Substitutions in a nanobody directed at a bacterial serine kinase

The target was a serine kinase from Propionibacteriaceae, possibly a single domain of it.

Target sequence: MIPELSDHELTQALGRTPGRRERQAAGEVIWFDDDRVLLADLAVPGAGAGAVFDGLLDAAARVGHLTMVLDEPPVRAIVVDGALPGSRQAVAADGRAVLTLVLPRGFPAGAEIAAARLLADRLQ

Starting nanobody, numbered sequentially along the chain: QLQLVESGGGLVQAGGSMRLSCAASGSISNYVMGWHRQAPGKQRELVAAIIYGISGYDDSVKGRFTISRDNTKNTVYLQMNSLKVEDTAVYYCARSDIVRFYDYYWGQGTQVTVSS

The two are predicted to dock like this:
Amino acid sequence: MIPELSDHELTQALGRTPGRRERQAAGEVIWFDDDRVLLADLAVPGAGAGAVFDGLLDAAARVGHLTMVLDEPPVRAIVVDGALPGSRQAVAADGRAVLTLVLPRGFPAGAEIAAARLLADRLQ
Amino acid sequence: QLQLVESGGGLVQAGGSMRLSCAASGSISNYVMGWHRQAPGKQRELVAAIIYGISGYDDSVKGRFTISRDNTKNTVYLQMNSLKVEDTAVYYCARSDIVRFYDYYWGQGTQVTVSS
């Protein structure tokens, strides 16, 4: 389930003011000027959120670009290389959801860490 | 099992254009679809990807290549313009979850050869 993130929360975490939003089936696209951020839930009913997140951790560890942001069970959050060329990706999970924000270039240093904390706060 | 079939490759002169297609045997709507390429003696590299209404490009192809998709045909396209000899490679279509290193499905590849 995709969380409701307010413009204020996004501005505080990402350091830029969001504008237009478009809802997708499992995601939401959020414009920051000409840049687009993807908010999504990676969990699927058959796989369970815990199994999906563990798979992401294993895959990320093998390619070596993982930053652990929070590990306070049941909630964990990381930053990894993102799904689009040049992007970074914040991922937060508990036993029920795996939330992600995919950030292109153009955000202030540390925005991906703050994004991970924002997603984790939604799960706590 | 999901199958991805690339087509549209071939020989083209430098400065020319070419459009690649990737037909999927299943839904692509909620997945990252990407084009990767592998030149002789080099590692496979992601050159373009698309999810929902967002696309991204490697710096080496930005402004020359355009990725797009048609969800009704479960097909992804790569329009390649202003082709250079350096673009010569086997081009592979891939489907993955939103994290690009998680559960990739690959096509067989299609050869693109750019002659000077």
């Amino acid at each position: 389930m995709i969380p409701e993130l307010s413009d204020h929360e996004l501005t505080q975490a990402l350091g830029r003011t969001p504008g237009r939003r478009e809802r997708q089936a499992a995601g939401e696209v959020i414009w920051f000027d000409d840049d687009r951020v993807l908010l999504a839930d990676l969990a699927v009913p058959g796989a369970g959120a815990g199994a999906v997140f563990d798979g992401l951790l294993d895959a990320a560890a093998r390619v070596g670009h993982l930053t652990m942001v929070l590990d306070e069970p049941p909630v964990r959050a990381i930053v990894v290389d993102g799904a689009l060329p040049g992007s970074r990706q914040a991922v937060a999970a508990d036993g029920r959801a795996v939330l992600t924000l995919v950030l292109p270039r153009g955000f202030p240093a540390g925005a991906e860490i703050a994004a991970a904390r924002l997603l984790a706060d939604r799960l706590q | 099992q999901l199958q991805l079939v690339e087509s549209g490759g071939g020989l083209v002169q430098a400065g020319g254009s070419m459009r690649l297609s990737c037909a999927a045997s299943g839904s692509i709507s909620n997945y990252v679809m990407g084009w990767h390429r592998q030149a002789p003696g080099k590692q496979r590299e992601l050159v373009a990807a698309i999810i929902y209404g967002i696309s991204g490009y490697d710096d080496s192809v930005k402004g020359r290549f355009t990725i797009s998709r048609d969800n009704t045909k479960n097909t992804v396209y790569l329009q390649m313009n202003s082709l250079k000899v350096e673009d010569t490679a086997v081009y592979y279509c891939a489907r993955s979850d939103i994290v690009r290193f998680y559960d990739y499905y690959w096509g067989q590849g299609t050869q693109v050869t750019v002659s000077s």

All structures and binding effects were computed with a model rather than measured.

The first nanobody mutant, N30G+I54L, was a poorer predicted binder than the starting sequence. In CDR1, glycine gave up a faint contact with target A25. In CDR2, leucine kept the packing against target V29, R36, L38 and L84 and added V37, so the contacts did not readily explain the decline.

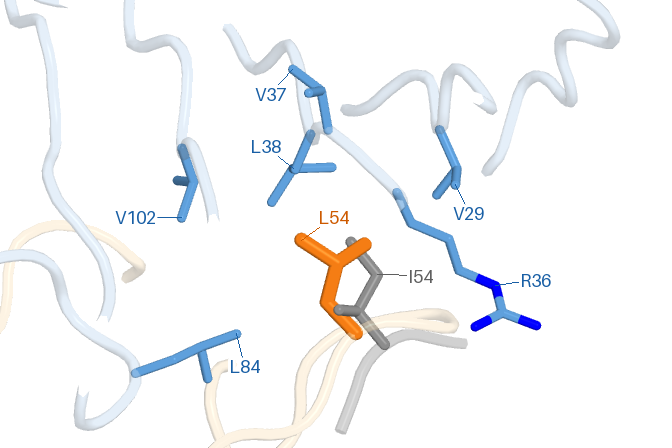
I54L near target V29, L38 and L84, with the old side chain gray, the new one orange and target residues blue. Each close-up shows one of several predicted models, with close polar atoms joined by dashes; a bond that most other predictions lack is treated as absent in the text.

With G56L in CDR2, predicted binding was much weaker. Glycine had grazed target L84 and P85, and the mutant could not be placed reliably. There was probably little room for a large side chain.

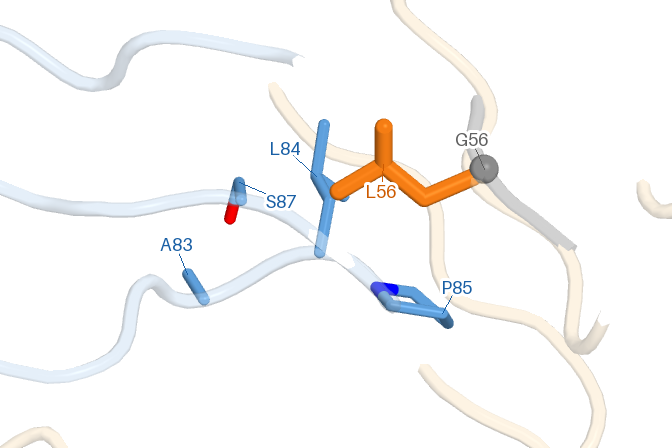
G56L overlaid on the parent pose, near target L84 and P85.

S55T+Y57H was expected to enhance affinity and became the parent sequence. In CDR2, T55 brushed target L84, while H57 exchanged a light contact with target P85 for a backbone hydrogen bond to target R105. Nanobody Y52 also gained packing against target A26. Neither substitution could be credited alone.

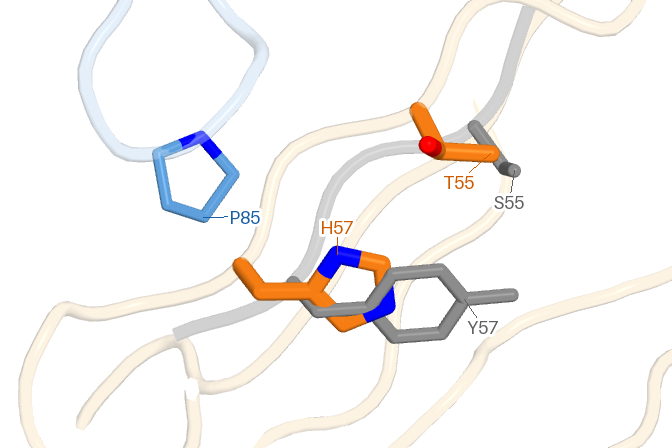
S55T+Y57H near target P85.

Computed binding went down with F101S+Y102V in CDR3. Neither aromatic residue had a steady contact in this parent, and their smaller replacements only skimmed target A59. Nanobody Y52 lost its packing against target A26, suggesting an indirect effect.

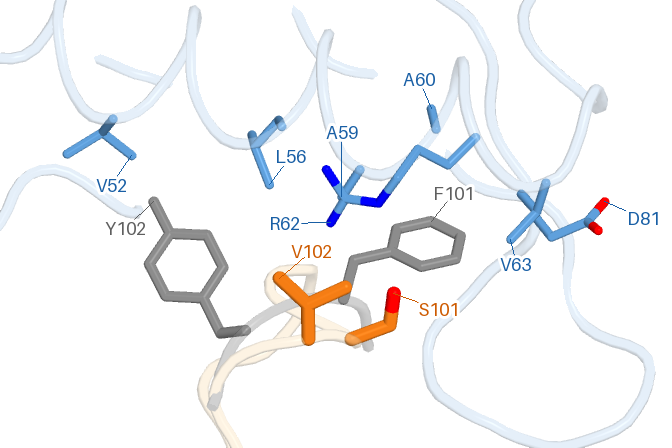
F101S+Y102V near target L56, A59 and A60.

I54L+T55I was a better predicted binder and was carried forward. L54 again added target V37 to its largely nonpolar surroundings, while I55 remained lightly against target L84. Nanobody Y102 gained target A60, although H57 lost its hydrogen bond. Since I54L had also appeared in a poorer mutant, the outcome apparently depended on the accompanying substitution or the parent sequence.

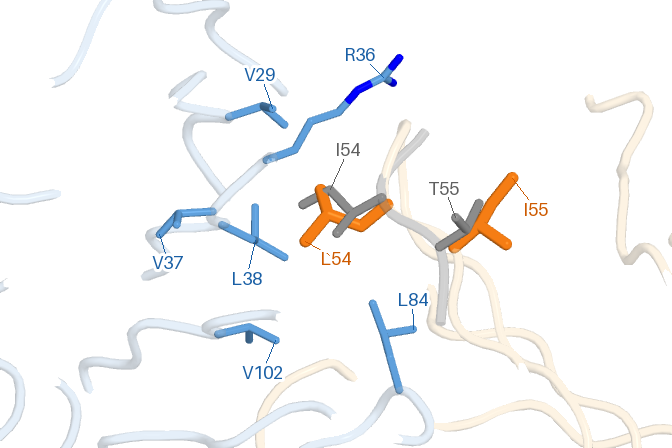
I54L+T55I near target V37, L38 and L84.

G53D+G56W was expected to be a much weaker binder. D53 formed hydrogen bonds with target Q24 and R36 but brought negative charge near target E22. W56 lay against target P85, while nanobody V32, A49 and I51 lost their packing with target A83, L84 and L38, respectively. The bulky tryptophan may have wedged the surfaces apart.

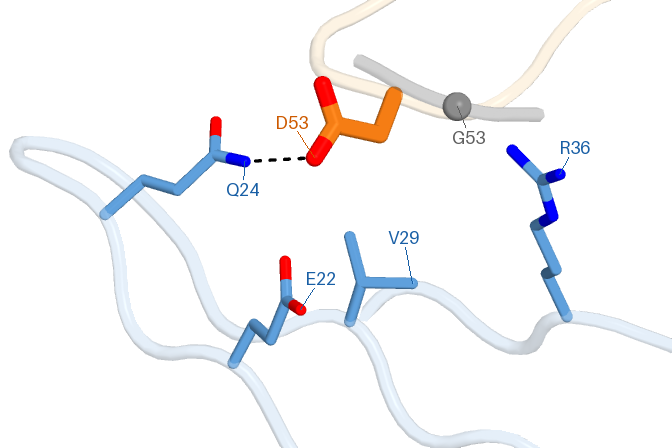
G53D near target E22, Q24 and R36.

For D58G+F101M, computed binding went down sharply. Position 58 stayed at the edge of target P85. In the parent sequence, F101 now rested against target L56, V80 through A83, and Q89, whereas methionine only grazed D81. Nanobody Y52 also lost its hydrogen bond to the backbone of target A26, and Y102 its packing against target L56. A flexible chain was probably a poor replacement for the broad ring.

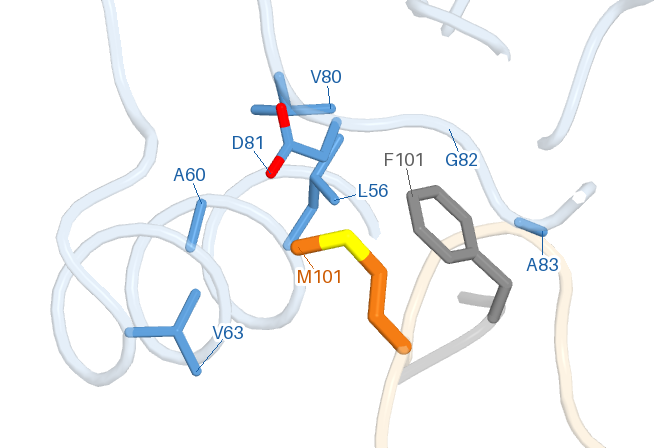
F101M near target L56, V80 and D81.

V32T+Y52F was a far poorer predicted binder. In CDR1, the more polar threonine loosened the contact with target A83. Phenylalanine still met target A26 and L38 but, lacking the tyrosine hydroxyl, made no hydrogen bond to A26, and it lost contact with target Q24. Either substitution could have contributed.

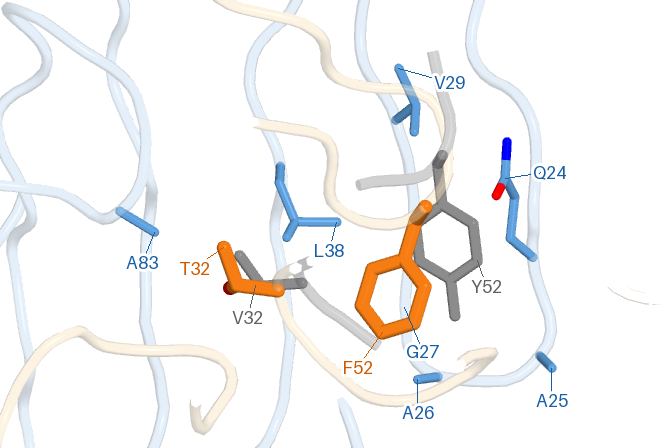
V32T+Y52F near target Q24, A26 and A83.

H57A+F101P was expected to reduce affinity greatly. Alanine preserved the faint contacts with target P85 and R105, but proline kept only target L56 from the patch that F101 had covered. The Y52 hydrogen bond and packing by nanobody I51 and Y102 were also lost. Proline restricts the backbone and may have reshaped CDR3.

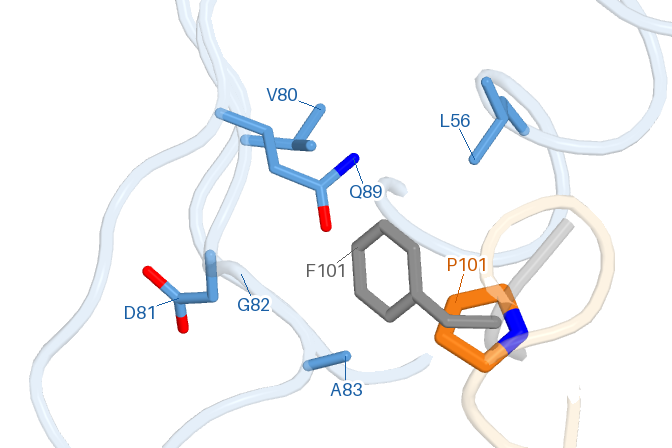
F101P near target L56, A83 and Q89.

Predicted binding was much weaker with I98Q in CDR3. Isoleucine had packed against target L38 and A40 and made a backbone hydrogen bond to target Q89; glutamine held no lasting contact. The Y52 hydrogen bond disappeared too. This single substitution suggested that a polar amide was ill suited to the nonpolar face of these target strands.

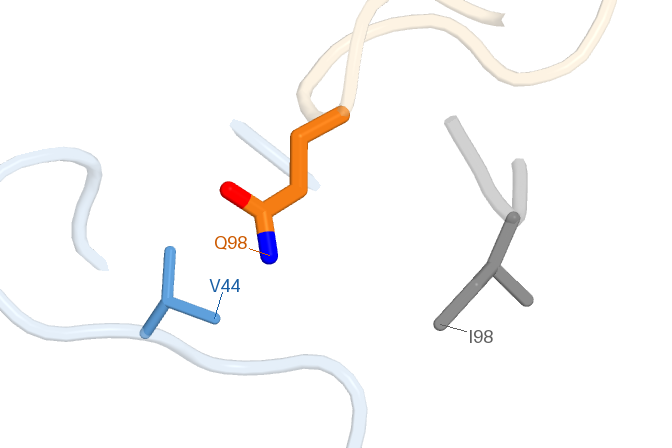
I98Q near target V44, with the parent overlaid on the mutant pose.

A49V+F101L was a much poorer predicted binder. A49 had fitted against target L84, and F101 between target L56 and A83, but the mutant had no dependable binding geometry. Crowding at position 49 and loss of the ring were both plausible causes.

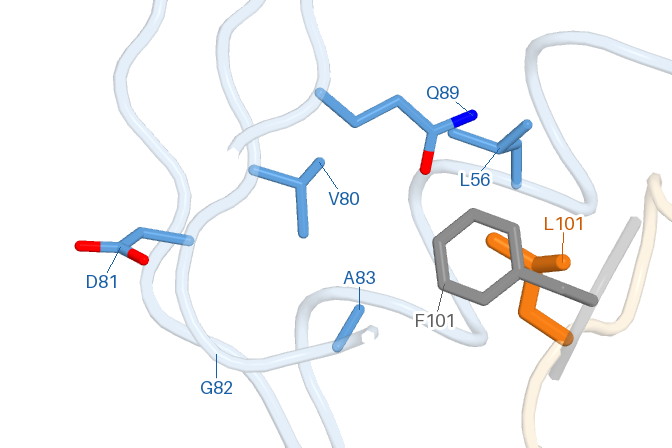
F101L near target L56, V80 and A83.

Computed binding went down steeply with I51T+Y102H. Threonine left target L38 and only brushed target L84. Histidine met target V63 in place of the helix residues L56, A59 and A60 that tyrosine had covered. Both replacements were smaller and more polar, probably a poor match for these hydrophobic surfaces.

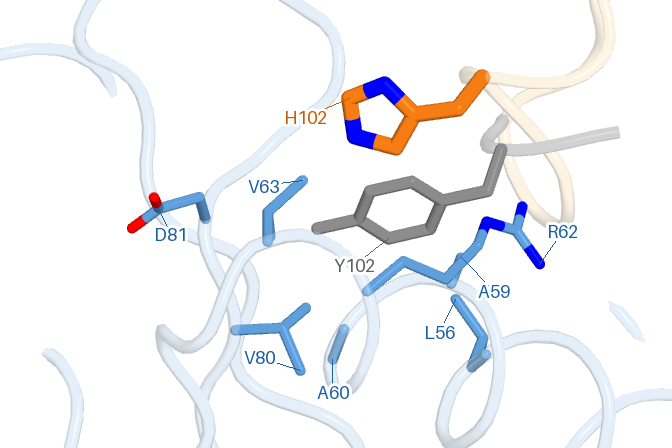
Y102H near target L56, A59 and V63.

Y52F+F101P was expected to be a far weaker binder. As before, F52 lacked the hydrogen bond to target A26, and P101 retained only target L56. The recurring losses suggested that both original rings mattered, although neither substitution was tested alone.

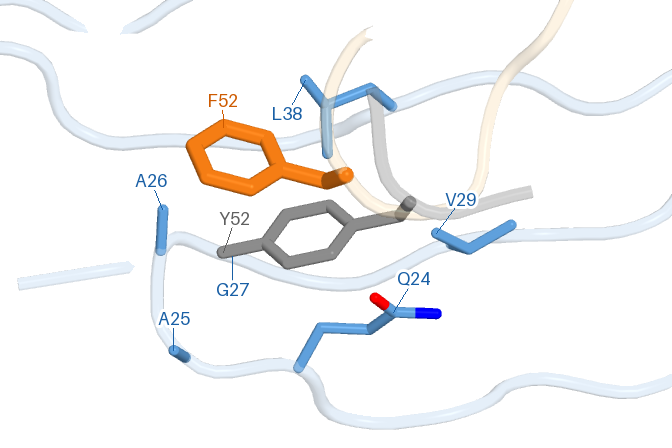
Y52F near target Q24, A26 and L38.

H57M+R100Y was expected to reduce affinity. Methionine, like histidine, only skirted target P85 and R105. In CDR3, arginine had packed against target V52, whereas tyrosine merely grazed target L56, and nanobody I51 lost target L38. The rigid ring may have been unable to follow the path of the flexible arginine.

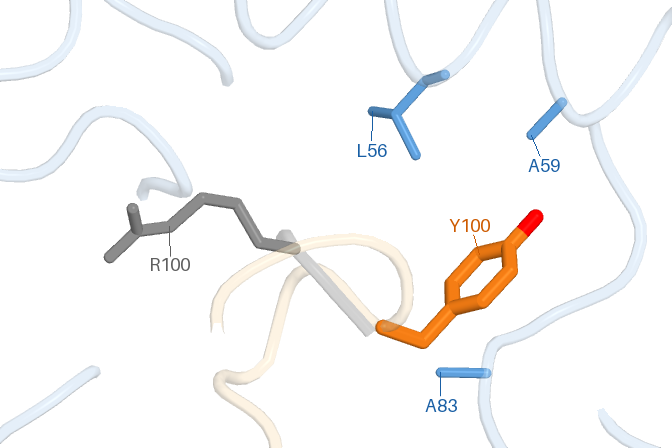
R100Y near target L56 and A59, with the parent overlaid on the mutant pose.

With I50L+F101D, predicted binding was far weaker. No trustworthy complex emerged. I50 had made only marginal contact with target L84, so the likelier cause was a charged aspartate in the largely nonpolar site of F101, near target D81.

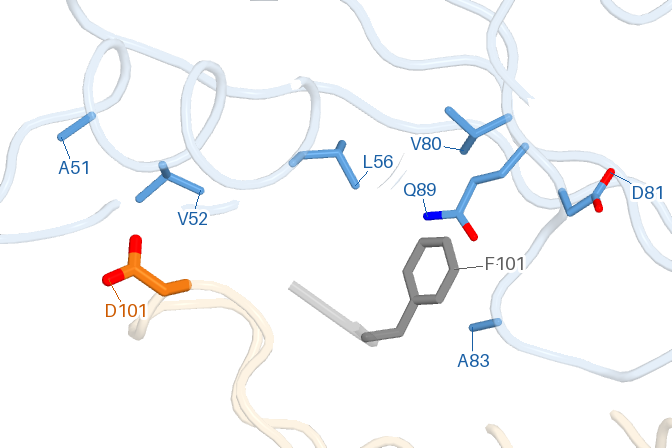
F101D overlaid on the parent pose, near target L56, V80 and D81.

G53E was expected to be a stronger binder and joined the parent sequence. Glycine had barely reached target R36; glutamate made a backbone hydrogen bond to it and packed against target W31. Nanobody L54 also gained target V102, though it had done so in poorer mutants too. The new contacts apparently outweighed repulsion from target E22. The shorter aspartate, tried alongside G56W, had not packed against W31.

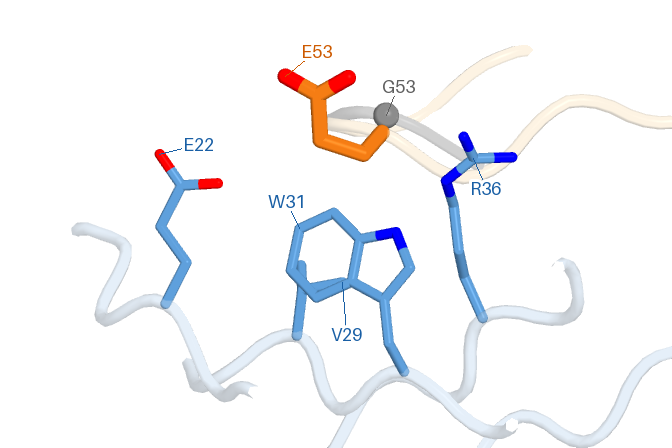
G53E near target E22, W31 and R36.

I98H+V99M was a poorer predicted binder. Histidine shifted to target V44, abandoning target L38 and V102 and the backbone hydrogen bond to Q89. Methionine found nothing steady to replace the packing of valine against target L42 and V98. Compact, branched hydrocarbons seemed to fit this surface better.

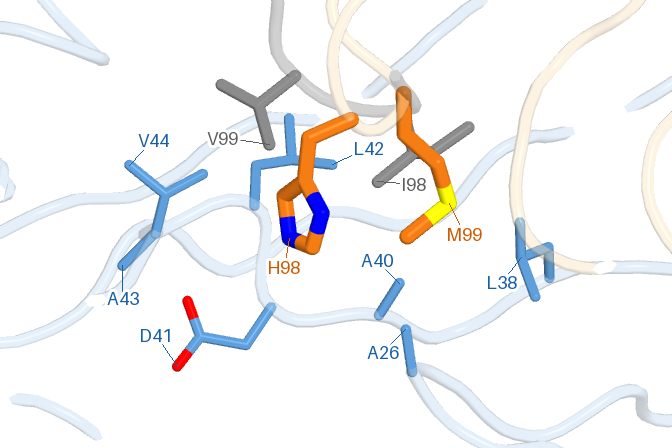
I98H+V99M near target L38, L42 and V44, with the parent overlaid on the mutant pose.

Computed binding went down greatly with A49R+Y52M. The model could not settle on a complex, so new contacts could not be assigned. Arginine was probably too large for the space beside target L84, and methionine lacked the ring and hydroxyl with which Y52 had engaged target Q24, A26, V29 and L38.

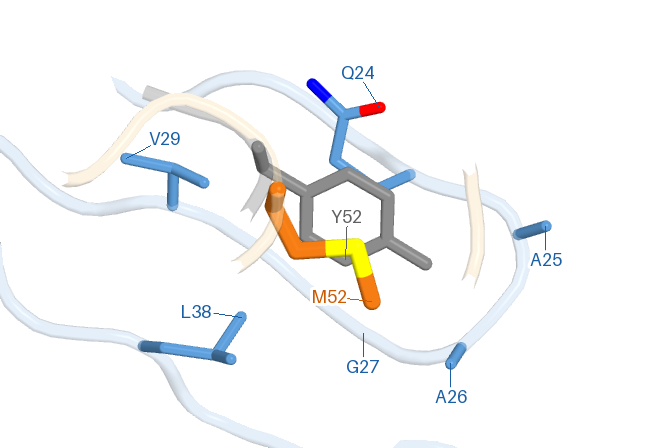
Y52M overlaid on the parent pose, near target Q24, A26 and L38.

The best design carried G53E+I54L+S55I+Y57H, all in CDR2. It was a far better predicted binder than the starting nanobody, and its interface was modelled with confidence.

Final sequence: QLQLVESGGGLVQAGGSMRLSCAASGSISNYVMGWHRQAPGKQRELVAAIIYELIGHDDSVKGRFTISRDNTKNTVYLQMNSLKVEDTAVYYCARSDIVRFYDYYWGQGTQVTVSS

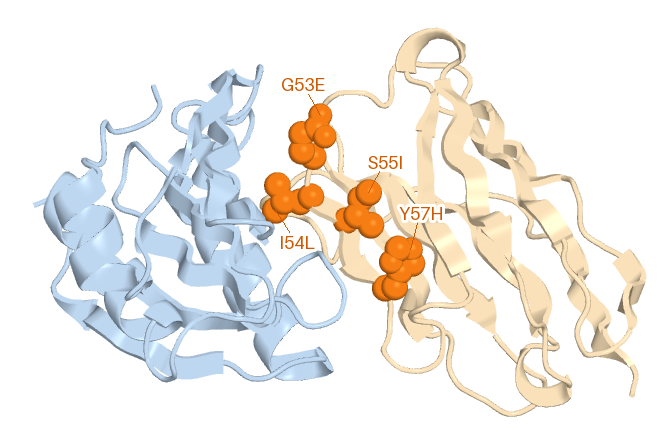
The final complex, with the target pale blue, the nanobody pale orange and side chains differing from the start as orange spheres.

Overall, the predictions favored a largely hydrophobic interface supported by a few hydrogen bonds. In CDR2, this meant aliphatic residues at 51 and 54 against target L38 and its neighbors, tyrosine at 52 bonded to the backbone of target A26, and glutamate at 53 reaching target W31. In CDR3, they favored branched nonpolar residues at 98 and 99 near target L38 and L42, arginine at 100 against target V52, and phenylalanine at 101 and tyrosine at 102 around target L56. Nanobody V32, A49 and L46 covered the target loop from A83 to P85, and D59 formed a salt bridge with target R105, although L46 and D59 were never varied.

The predictions argued most directly against bulk at nanobody position 56 and a polar side chain at 98. Evidence from paired substitutions also advised against enlarging A49, making V32 or I51 polar, removing the Y52 hydroxyl, or replacing the rings of F101 and Y102.